Side-chain swaps in a nanobody directed at RlpA

The starting design is a 118-residue nanobody (VHH) modelled against the bacterial endolytic peptidoglycan transglycosylase RlpA. It lies across a set of target strands and their neighbouring loops, using all three CDRs and part of its framework. All structures and binding effects described here are computed, and experiments could give different answers. Residues are numbered sequentially along each chain, not by an antibody scheme.

Target sequence: MSFLVACAAPNNQTDSAVEVTRTIYGAASWYGPKFQGQRTASGERFDKEKLTAAHPTLPFDTLVRVTNESNGKSVIVRINDRGPFAGKRIIDLSQRAAHIIGIMQSGVGPVKLDVLRETAI

Starting nanobody: EVQLQESGGGLVQAGGSLRLSCAASGSIFNILLMGWYRQAPGKQREVVAVILIDGYTKYVDSVKGRFTISRDNAKNTVYLQMNSLKPEDTAVYYCNVERGGGGYRREWGKGTLVTVSS

A model of the two together, with the target as the first chain:
Amino acid sequence: MSFLVACAAPNNQTDSAVEVTRTIYGAASWYGPKFQGQRTASGERFDKEKLTAAHPTLPFDTLVRVTNESNGKSVIVRINDRGPFAGKRIIDLSQRAAHIIGIMQSGVGPVKLDVLRETAI
Amino acid sequence: EVQLQESGGGLVQAGGSLRLSCAASGSIFNILLMGWYRQAPGKQREVVAVILIDGYTKYVDSVKGRFTISRDNAKNTVYLQMNSLKPEDTAVYYCNVERGGGGYRREWGKGTLVTVSS
Repeated sequence: MSFLVACAAPNNQTDSAVEVTRTIYGAASWYGPKFQGQRTASGERFDKEKLTAAHPTLPFDTLVRVTNESNGKSVIVRINDRGPFAGKRIIDLSQRAAHIIGIMQSGVGPVKLDVLRETAI
Repeated sequence: EVQLQESGGGLVQAGGSLRLSCAASGSIFNILLMGWYRQAPGKQREVVAVILIDGYTKYVDSVKGRFTISRDNAKNTVYLQMNSLKPEDTAVYYCNVERGGGGYRREWGKGTLVTVSS
């Protein structure tokens, strides 16, 4: 009875125009300085000061709220690149995004990803 | 807690323009996203435009090229410039902010009515 499980999406038919369609847990890291100015998989040049990220499969321009599980800080990024493809990392953040959620010094941190979808419903 | 004050709605002829404003005050330092949403009579509320803190904007297809969202960070104010208005743009327009910090916090304004006559 797979339809019963949809109760995990509490705002998908309510007043919200932006809904969380998927929640993923894993590790995040961030781009090193050598990537500045290089083209991402979307064709956009990487800019460490933009709120962007790499994800292996999410469509480009998808908005994702990234929450650092260790300190509760959050940022919203858009997907403009591909990867990471190995290990336990699920997202690589721009330097600005990593700074906002406080993983610059550690290089890596536990995160929750809430995939956001803008919808009329 | 964030307080939102919308203004700029009204009655306008098709083809006309309006500029909506939404000033945010209160606990504003952890805003992740600001946006405009609208609800037409008998329809569900829909996103119109959103803007991230780095200036990235996203629009629903039906308003691309006609509407522009912008923000003034010094005033904590988001704007919606609406050009080439059509009767189907008639709706109550809501300002919304999303804050971080340990939960999913979405703050809504009271709304401002935009009526576009043919």

The nanobody's L32, L33 and L52 gather around I76 on a target strand. In CDR2, I53 and D54 rest against the target's L51, D54 also hydrogen bonds to that residue's backbone, Y56 lies against R78, and K58 hydrogen bonds to the backbone of D61. In CDR3, E98 forms a salt bridge with the target's R65, Y104 leans on the same arginine, and R106 touches V18. Framework Y37 meets the target's A17 and V18, while Q44, E46 and V47 meet its C-terminal tail. Each variant is built on, and compared with, the current lead, which at first is this design.

1. R106N, in CDR3, is predicted to be strongly beneficial. The arginine lies against the target's V18, whereas the asparagine settles beside S16 and A17 in the same N-terminal loop. A short, uncharged side chain may fit against this loop more easily than a long, charged one. The variant becomes the current lead.

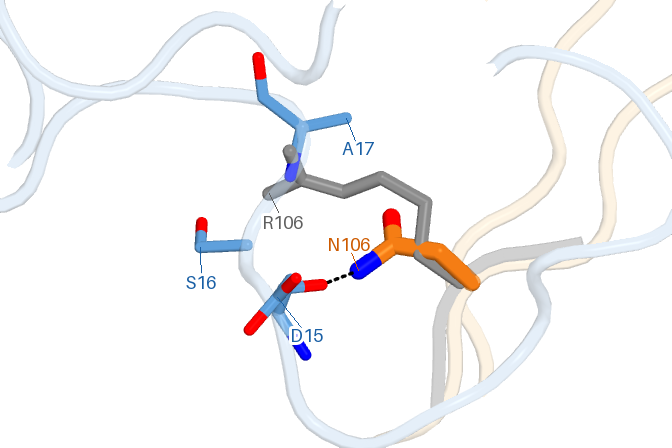
R106N beside target D15, S16 and A17, with the earlier binder laid onto the new pose, the old side chain in gray, the new one in orange and target residues in blue. Dashes in these pictures mark polar contacts in a single prediction; the description keeps to bonds found in a majority of the models.

2. Combining K58W and Y59E in CDR2 is predicted to be strongly deleterious. The model can no longer place the nanobody reliably. In the lead, K58 hydrogen bonds to the target's D61 backbone and touches I121, while Y59 has no consistent partner. Replacing the flexible lysine with a bulky ring is a plausible cause, but the new charge at 59 could also contribute. Neither swap is kept.

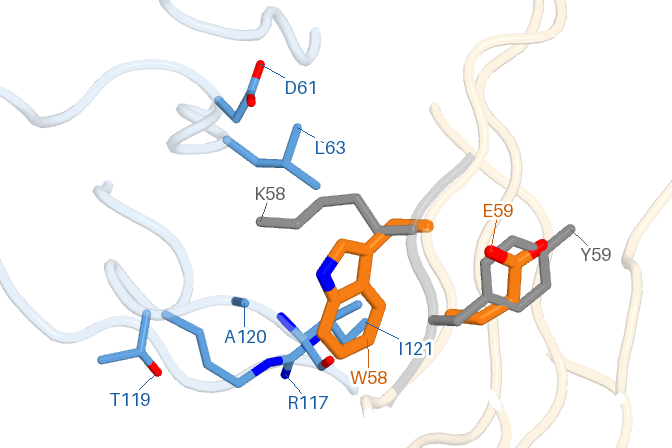
K58W and Y59E near target D61, L63, A120 and I121, with the variant laid onto the earlier design's pose.

3. The CDR3 swap N106Q is predicted to be strongly deleterious. Glutamine keeps the contact with the target's A17 but loses S16, and the nanobody sits differently. Since the two side chains carry the same amide and differ by a methylene, length appears to matter here, as the arginine also suggested. N106 stays.

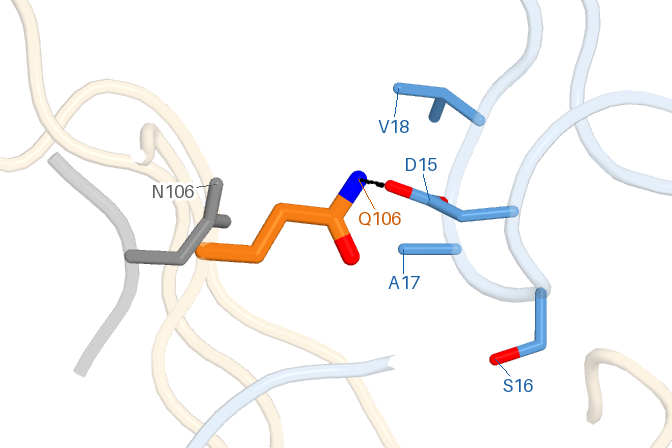
N106Q beside target D15, S16, A17 and V18.

4. Y56F, in CDR2, is predicted to be beneficial. The tyrosine lies against the target's R78; phenylalanine keeps that contact and also reaches D61 and L63. Without its hydroxyl, the ring may nestle more readily between the leucine and the nonpolar stem of the arginine. The swap is carried forward.

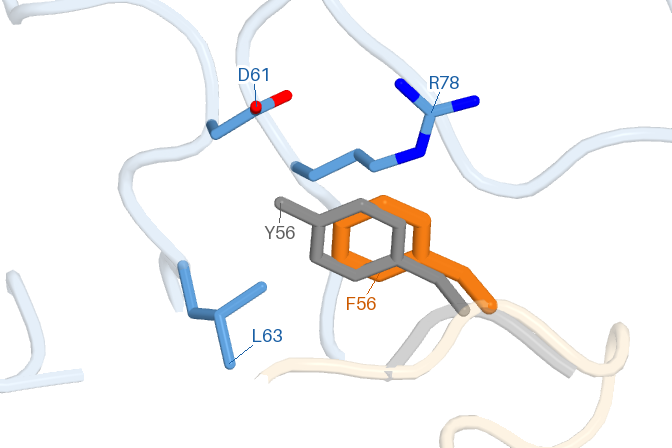
Y56F with target D61, L63 and R78.

5. Together, L52I in CDR2 and Y104V in CDR3 are predicted to be beneficial. Isoleucine retains the leucine's contact with the target's I76 and adds L63, extending the hydrophobic cluster. Valine stays against R65, as tyrosine did, but touches D15 instead of S16. The nanobody's E98 and N106 gain hydrogen bonds to S16 and the A17 backbone, respectively, while its G102 loses a backbone hydrogen bond with G72. Closer packing at either site could account for the gain, and both swaps enter the lead.

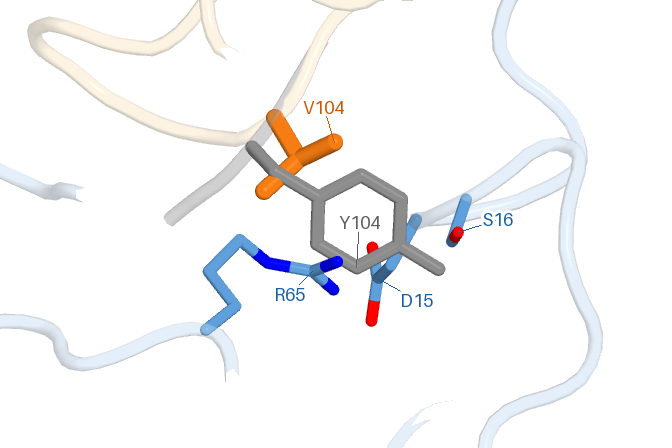
Y104V with target D15, S16 and R65.

6. A variant with L32F in CDR1 and G102I in CDR3 is predicted to be strongly deleterious. L32 spans the target's R65, S74, V75 and I76, but phenylalanine keeps only V75 and reaches toward the target's I100. Isoleucine at 102, like the glycine, only grazes the region around G72. Although the nanobody's W108 picks up the target's P10, CDR2 loses packing against I76 and L51. The added bulk may pry the central interface apart, though which swap is responsible is unresolved. The lead is unchanged.

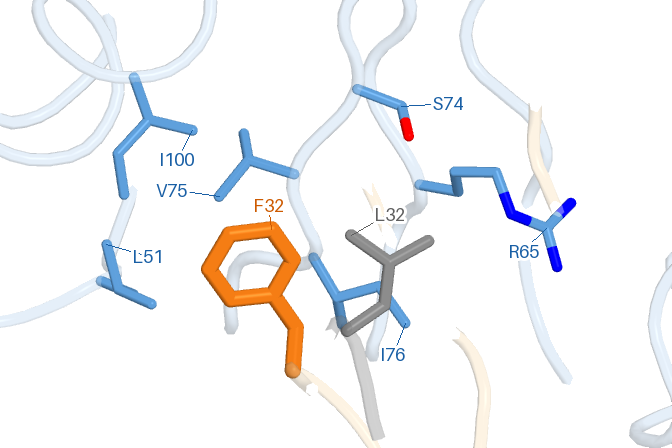
L32F among target L51, R65, S74, V75, I76 and I100.

7. F56W in CDR2, with G100D and G101D in CDR3, is predicted to be neutral. Tryptophan meets the same target residues as phenylalanine: D61, L63 and R78. D100 adds a hydrogen bond to the S74 backbone where glycine had no lasting contact, while D101 gives up a faint touch on G72. The nanobody moves, gaining framework contacts that include a salt bridge from its R45 to the target's D15, but losing those of L32 with R65, L33 with I76 and Y37 with V18. Gains and losses may cancel, and the swaps are not adopted.

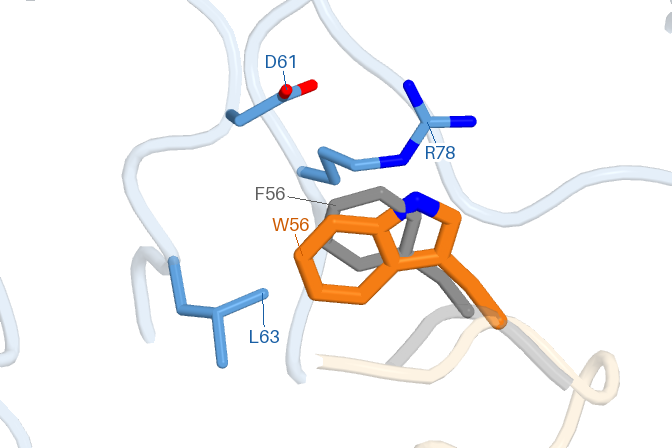
F56W with target D61, L63 and R78.

8. On its own, G100D is predicted to be neutral. The hydrogen bond to the target's S74 backbone forms again, but the nanobody's L32 leaves R65 and its E98 no longer bonds to S16. The new bond seems to be an exchange with no net benefit, and the lead keeps its glycine.

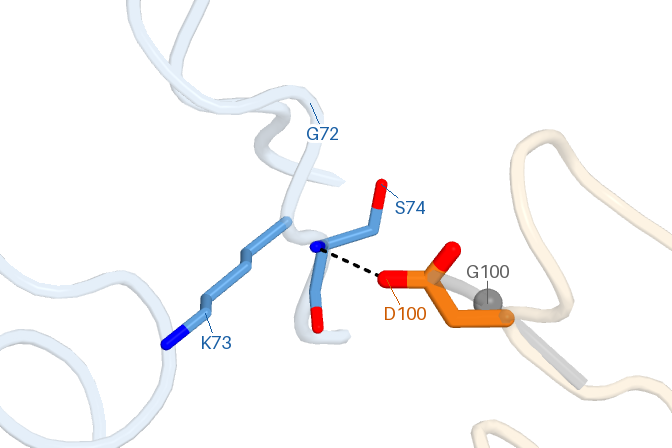
G100D near target G72, K73 and S74.

9. I53A, in CDR2, is predicted to be neutral. Isoleucine rests against the target's L51, whereas alanine only brushes L51 and the helix residue R96. The nanobody's L32 also loses the target's V75. The larger side chain at 53 therefore appears dispensable, but the lead stays as it is.

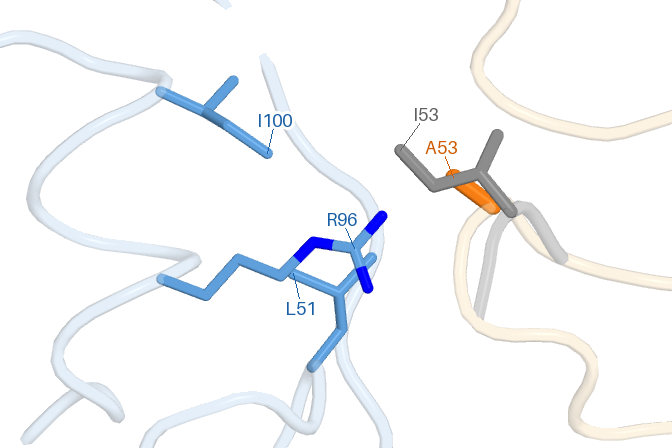
I53A near target L51, R96 and I100.

10. For D54I, in CDR2, the effect is predicted to be strongly deleterious. No dependable binding arrangement emerges. The aspartate both touches the target's L51 and hydrogen bonds to its backbone. An isoleucine side chain cannot form such a bond, and its branched shape may also suit the CDR2 turn poorly. D54 is retained.

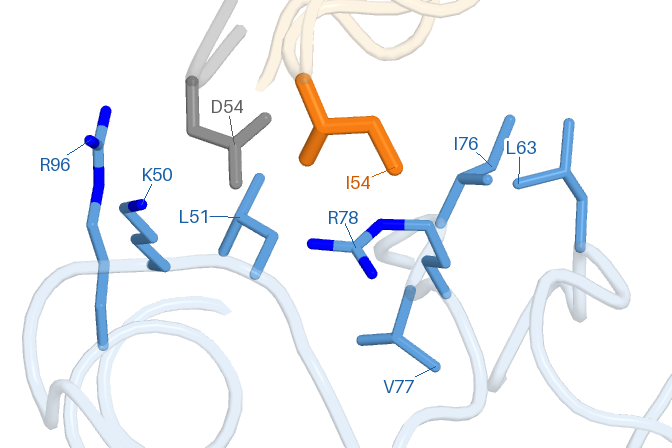
D54I with target K50, L51, I76 and R78 among the surrounding residues.

11. Pairing L33G in CDR1 with V104M in CDR3 is predicted to be strongly deleterious. The position of the nanobody becomes uncertain. Glycine removes the side chain that covers the target's I76 and makes the backbone more flexible, while methionine lengthens the residue lying against D15 and R65. A gap in the hydrophobic cluster is a reasonable explanation, but the effects cannot be separated. Both swaps are dropped.

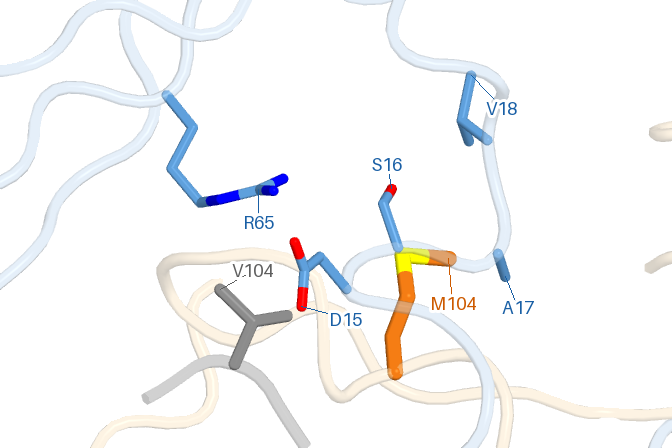
V104M near target D15, S16 and R65, with the variant laid onto the earlier design's pose.

12. D54E, in CDR2, is predicted to be strongly deleterious. Glutamate keeps the aspartate's packing and backbone hydrogen bond with the target's L51, and adds contact with K50 and a salt bridge with R78. Elsewhere, the nanobody's E98 loses its bond to S16. These contacts do not explain so large a penalty. Taken with D54I, the result suggests that the site needs aspartate's short reach as well as its polarity, and D54 remains.

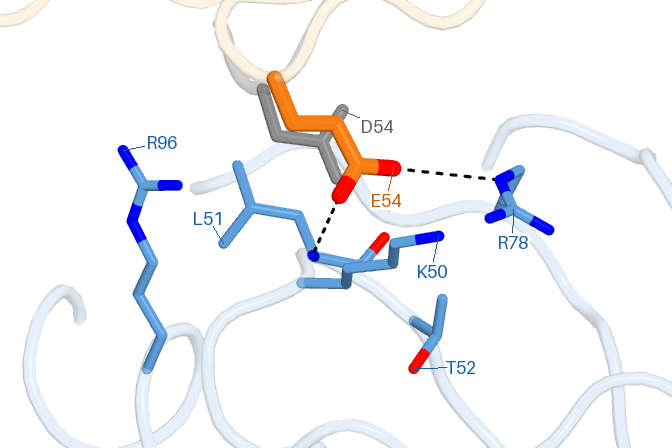
D54E with target K50, L51, T52, R78 and R96.

13. The CDR2 swap Y59H is predicted to be neutral. Tyrosine only skims the target's A120, histidine has no regular partner, and the neighbouring K58 gains a contact with the target's E118. Position 59 appears peripheral, which makes K58W the likelier culprit in variant 2, although glutamate at 59 is untested alone. The lead keeps Y59.

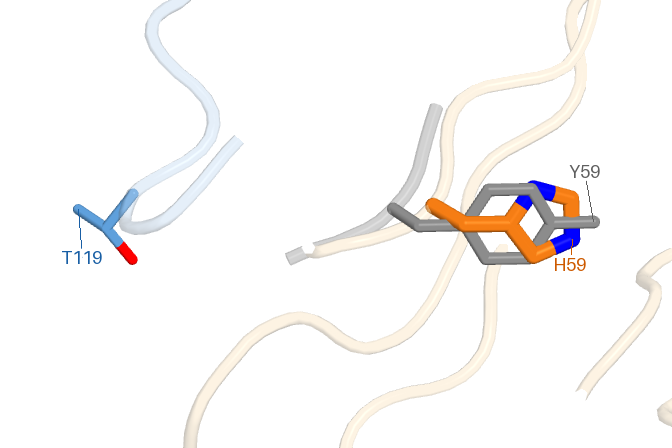
Y59H near target T119.

14. In combination, M34D in CDR1, I53A in CDR2 and G100D in CDR3 are predicted to be beneficial. Neither methionine nor aspartate at 34 engages the target. As before, A53 loosens the contact with L51 and D100 bonds to the S74 backbone. The nanobody's L33 gains the target's V18, while L32 loses R65, and E98 and N106 lose their hydrogen bonds to S16 and A17. I53A and G100D are each neutral alone, so the gain could come from M34D or from the combination; the contacts offer no clear reason. All three swaps join the lead.

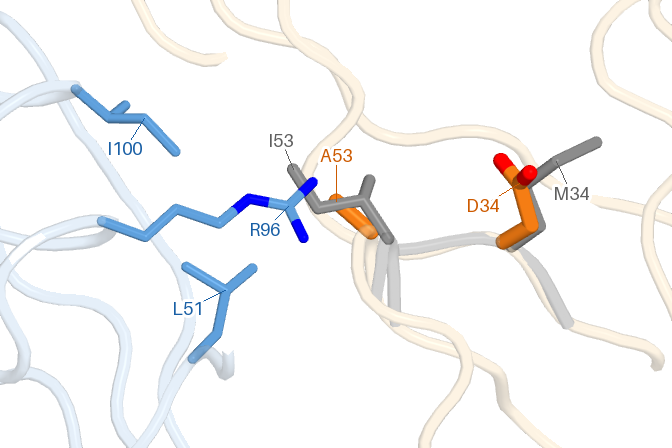
I53A and M34D, with target L51, R96 and I100.

15. L33F in CDR1 together with N106Y in CDR3 is predicted to be deleterious. Phenylalanine keeps the leucine's contacts with the target's V18 and I76 and adds A17. Tyrosine presses against D15 and S16 and bonds to the S16 backbone, where asparagine by now makes only light contact. The nanobody is repositioned, and its Y37 trades packing against V18 for a hydrogen bond to the A17 backbone. The rings may crowd this loop, consistent with the poorer showing of longer residues at 106, but neither swap is isolated. The lead is retained.

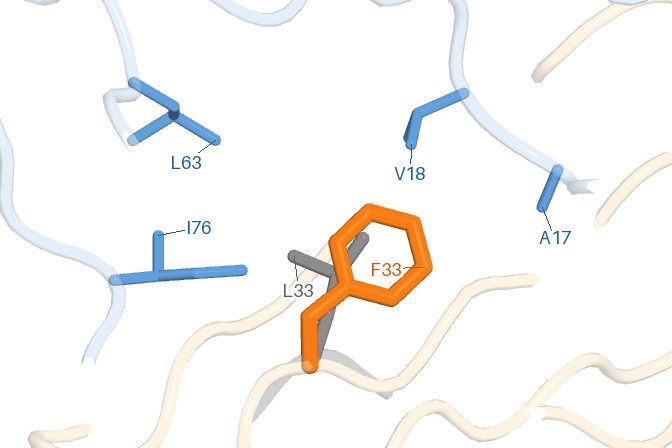
L33F with target A17, V18, L63 and I76.

16. With L33R in CDR1 and I52P in CDR2, the effect is predicted to be strongly deleterious. The model finds no convincing placement for the nanobody. In the lead, L33 covers the target's V18 and I76, and I52 covers L63 and I76. Arginine brings a charge to this nonpolar patch, and proline removes a backbone NH and may distort CDR2. Either could disrupt the interface, and neither is kept.

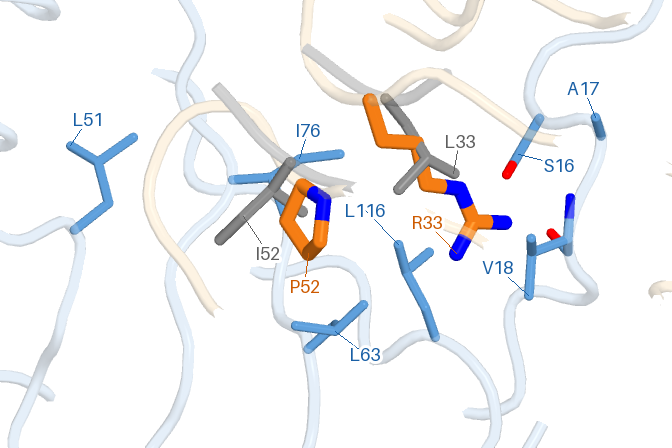
L33R and I52P near target V18, L51, L63 and I76, with the variant laid onto the earlier design's pose.

The best design overall is variant 14, which carries M34D, L52I, I53A, Y56F, G100D, Y104V and R106N. It is predicted to be a large improvement on the starting design, and its interface is modelled with confidence.

Final nanobody: EVQLQESGGGLVQAGGSLRLSCAASGSIFNILLDGWYRQAPGKQREVVAVIIADGFTKYVDSVKGRFTISRDNAKNTVYLQMNSLKPEDTAVYYCNVERDGGGVRNEWGKGTLVTVSS

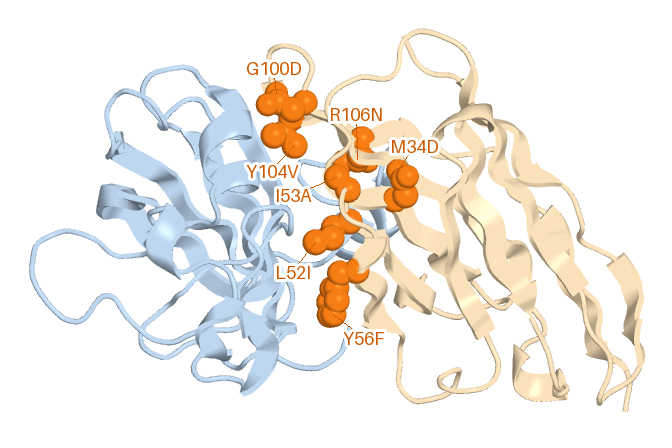
The final complex, with the target in pale blue, the nanobody in pale orange and side chains that differ from the start as orange spheres.

Against this target, the predictions favor a hydrophobic centre over the strand residues I76 and L63, supplied by the nanobody's aliphatic L32, L33 and I52. They also favor an aromatic ring without a hydroxyl at 56, against the target's D61, L63 and R78. Polar anchors surround this centre. Aspartate is clearly preferred at 54, where it meets the L51 backbone, and the best design retains K58 against the D61 backbone and E98 against R65. Beside the target's N-terminal loop, short asparagine is favored at 106, and valine at 104 accompanies a gain. Positions 53, 59 and 100 tolerate the swaps tried. D34 deserves caution, because it makes no target contact and this position normally faces the nanobody's core.

The predictions argue against longer side chains at 106 and against either lengthening D54 or making it nonpolar. Rings at 32, 33 or 58, glycine or arginine at 33, and proline at 52 also look best avoided, although each is tested only alongside another swap. Added contacts alone are a poor guide here, since a variant can gain a salt bridge or hydrogen bond and still be predicted to bind less well.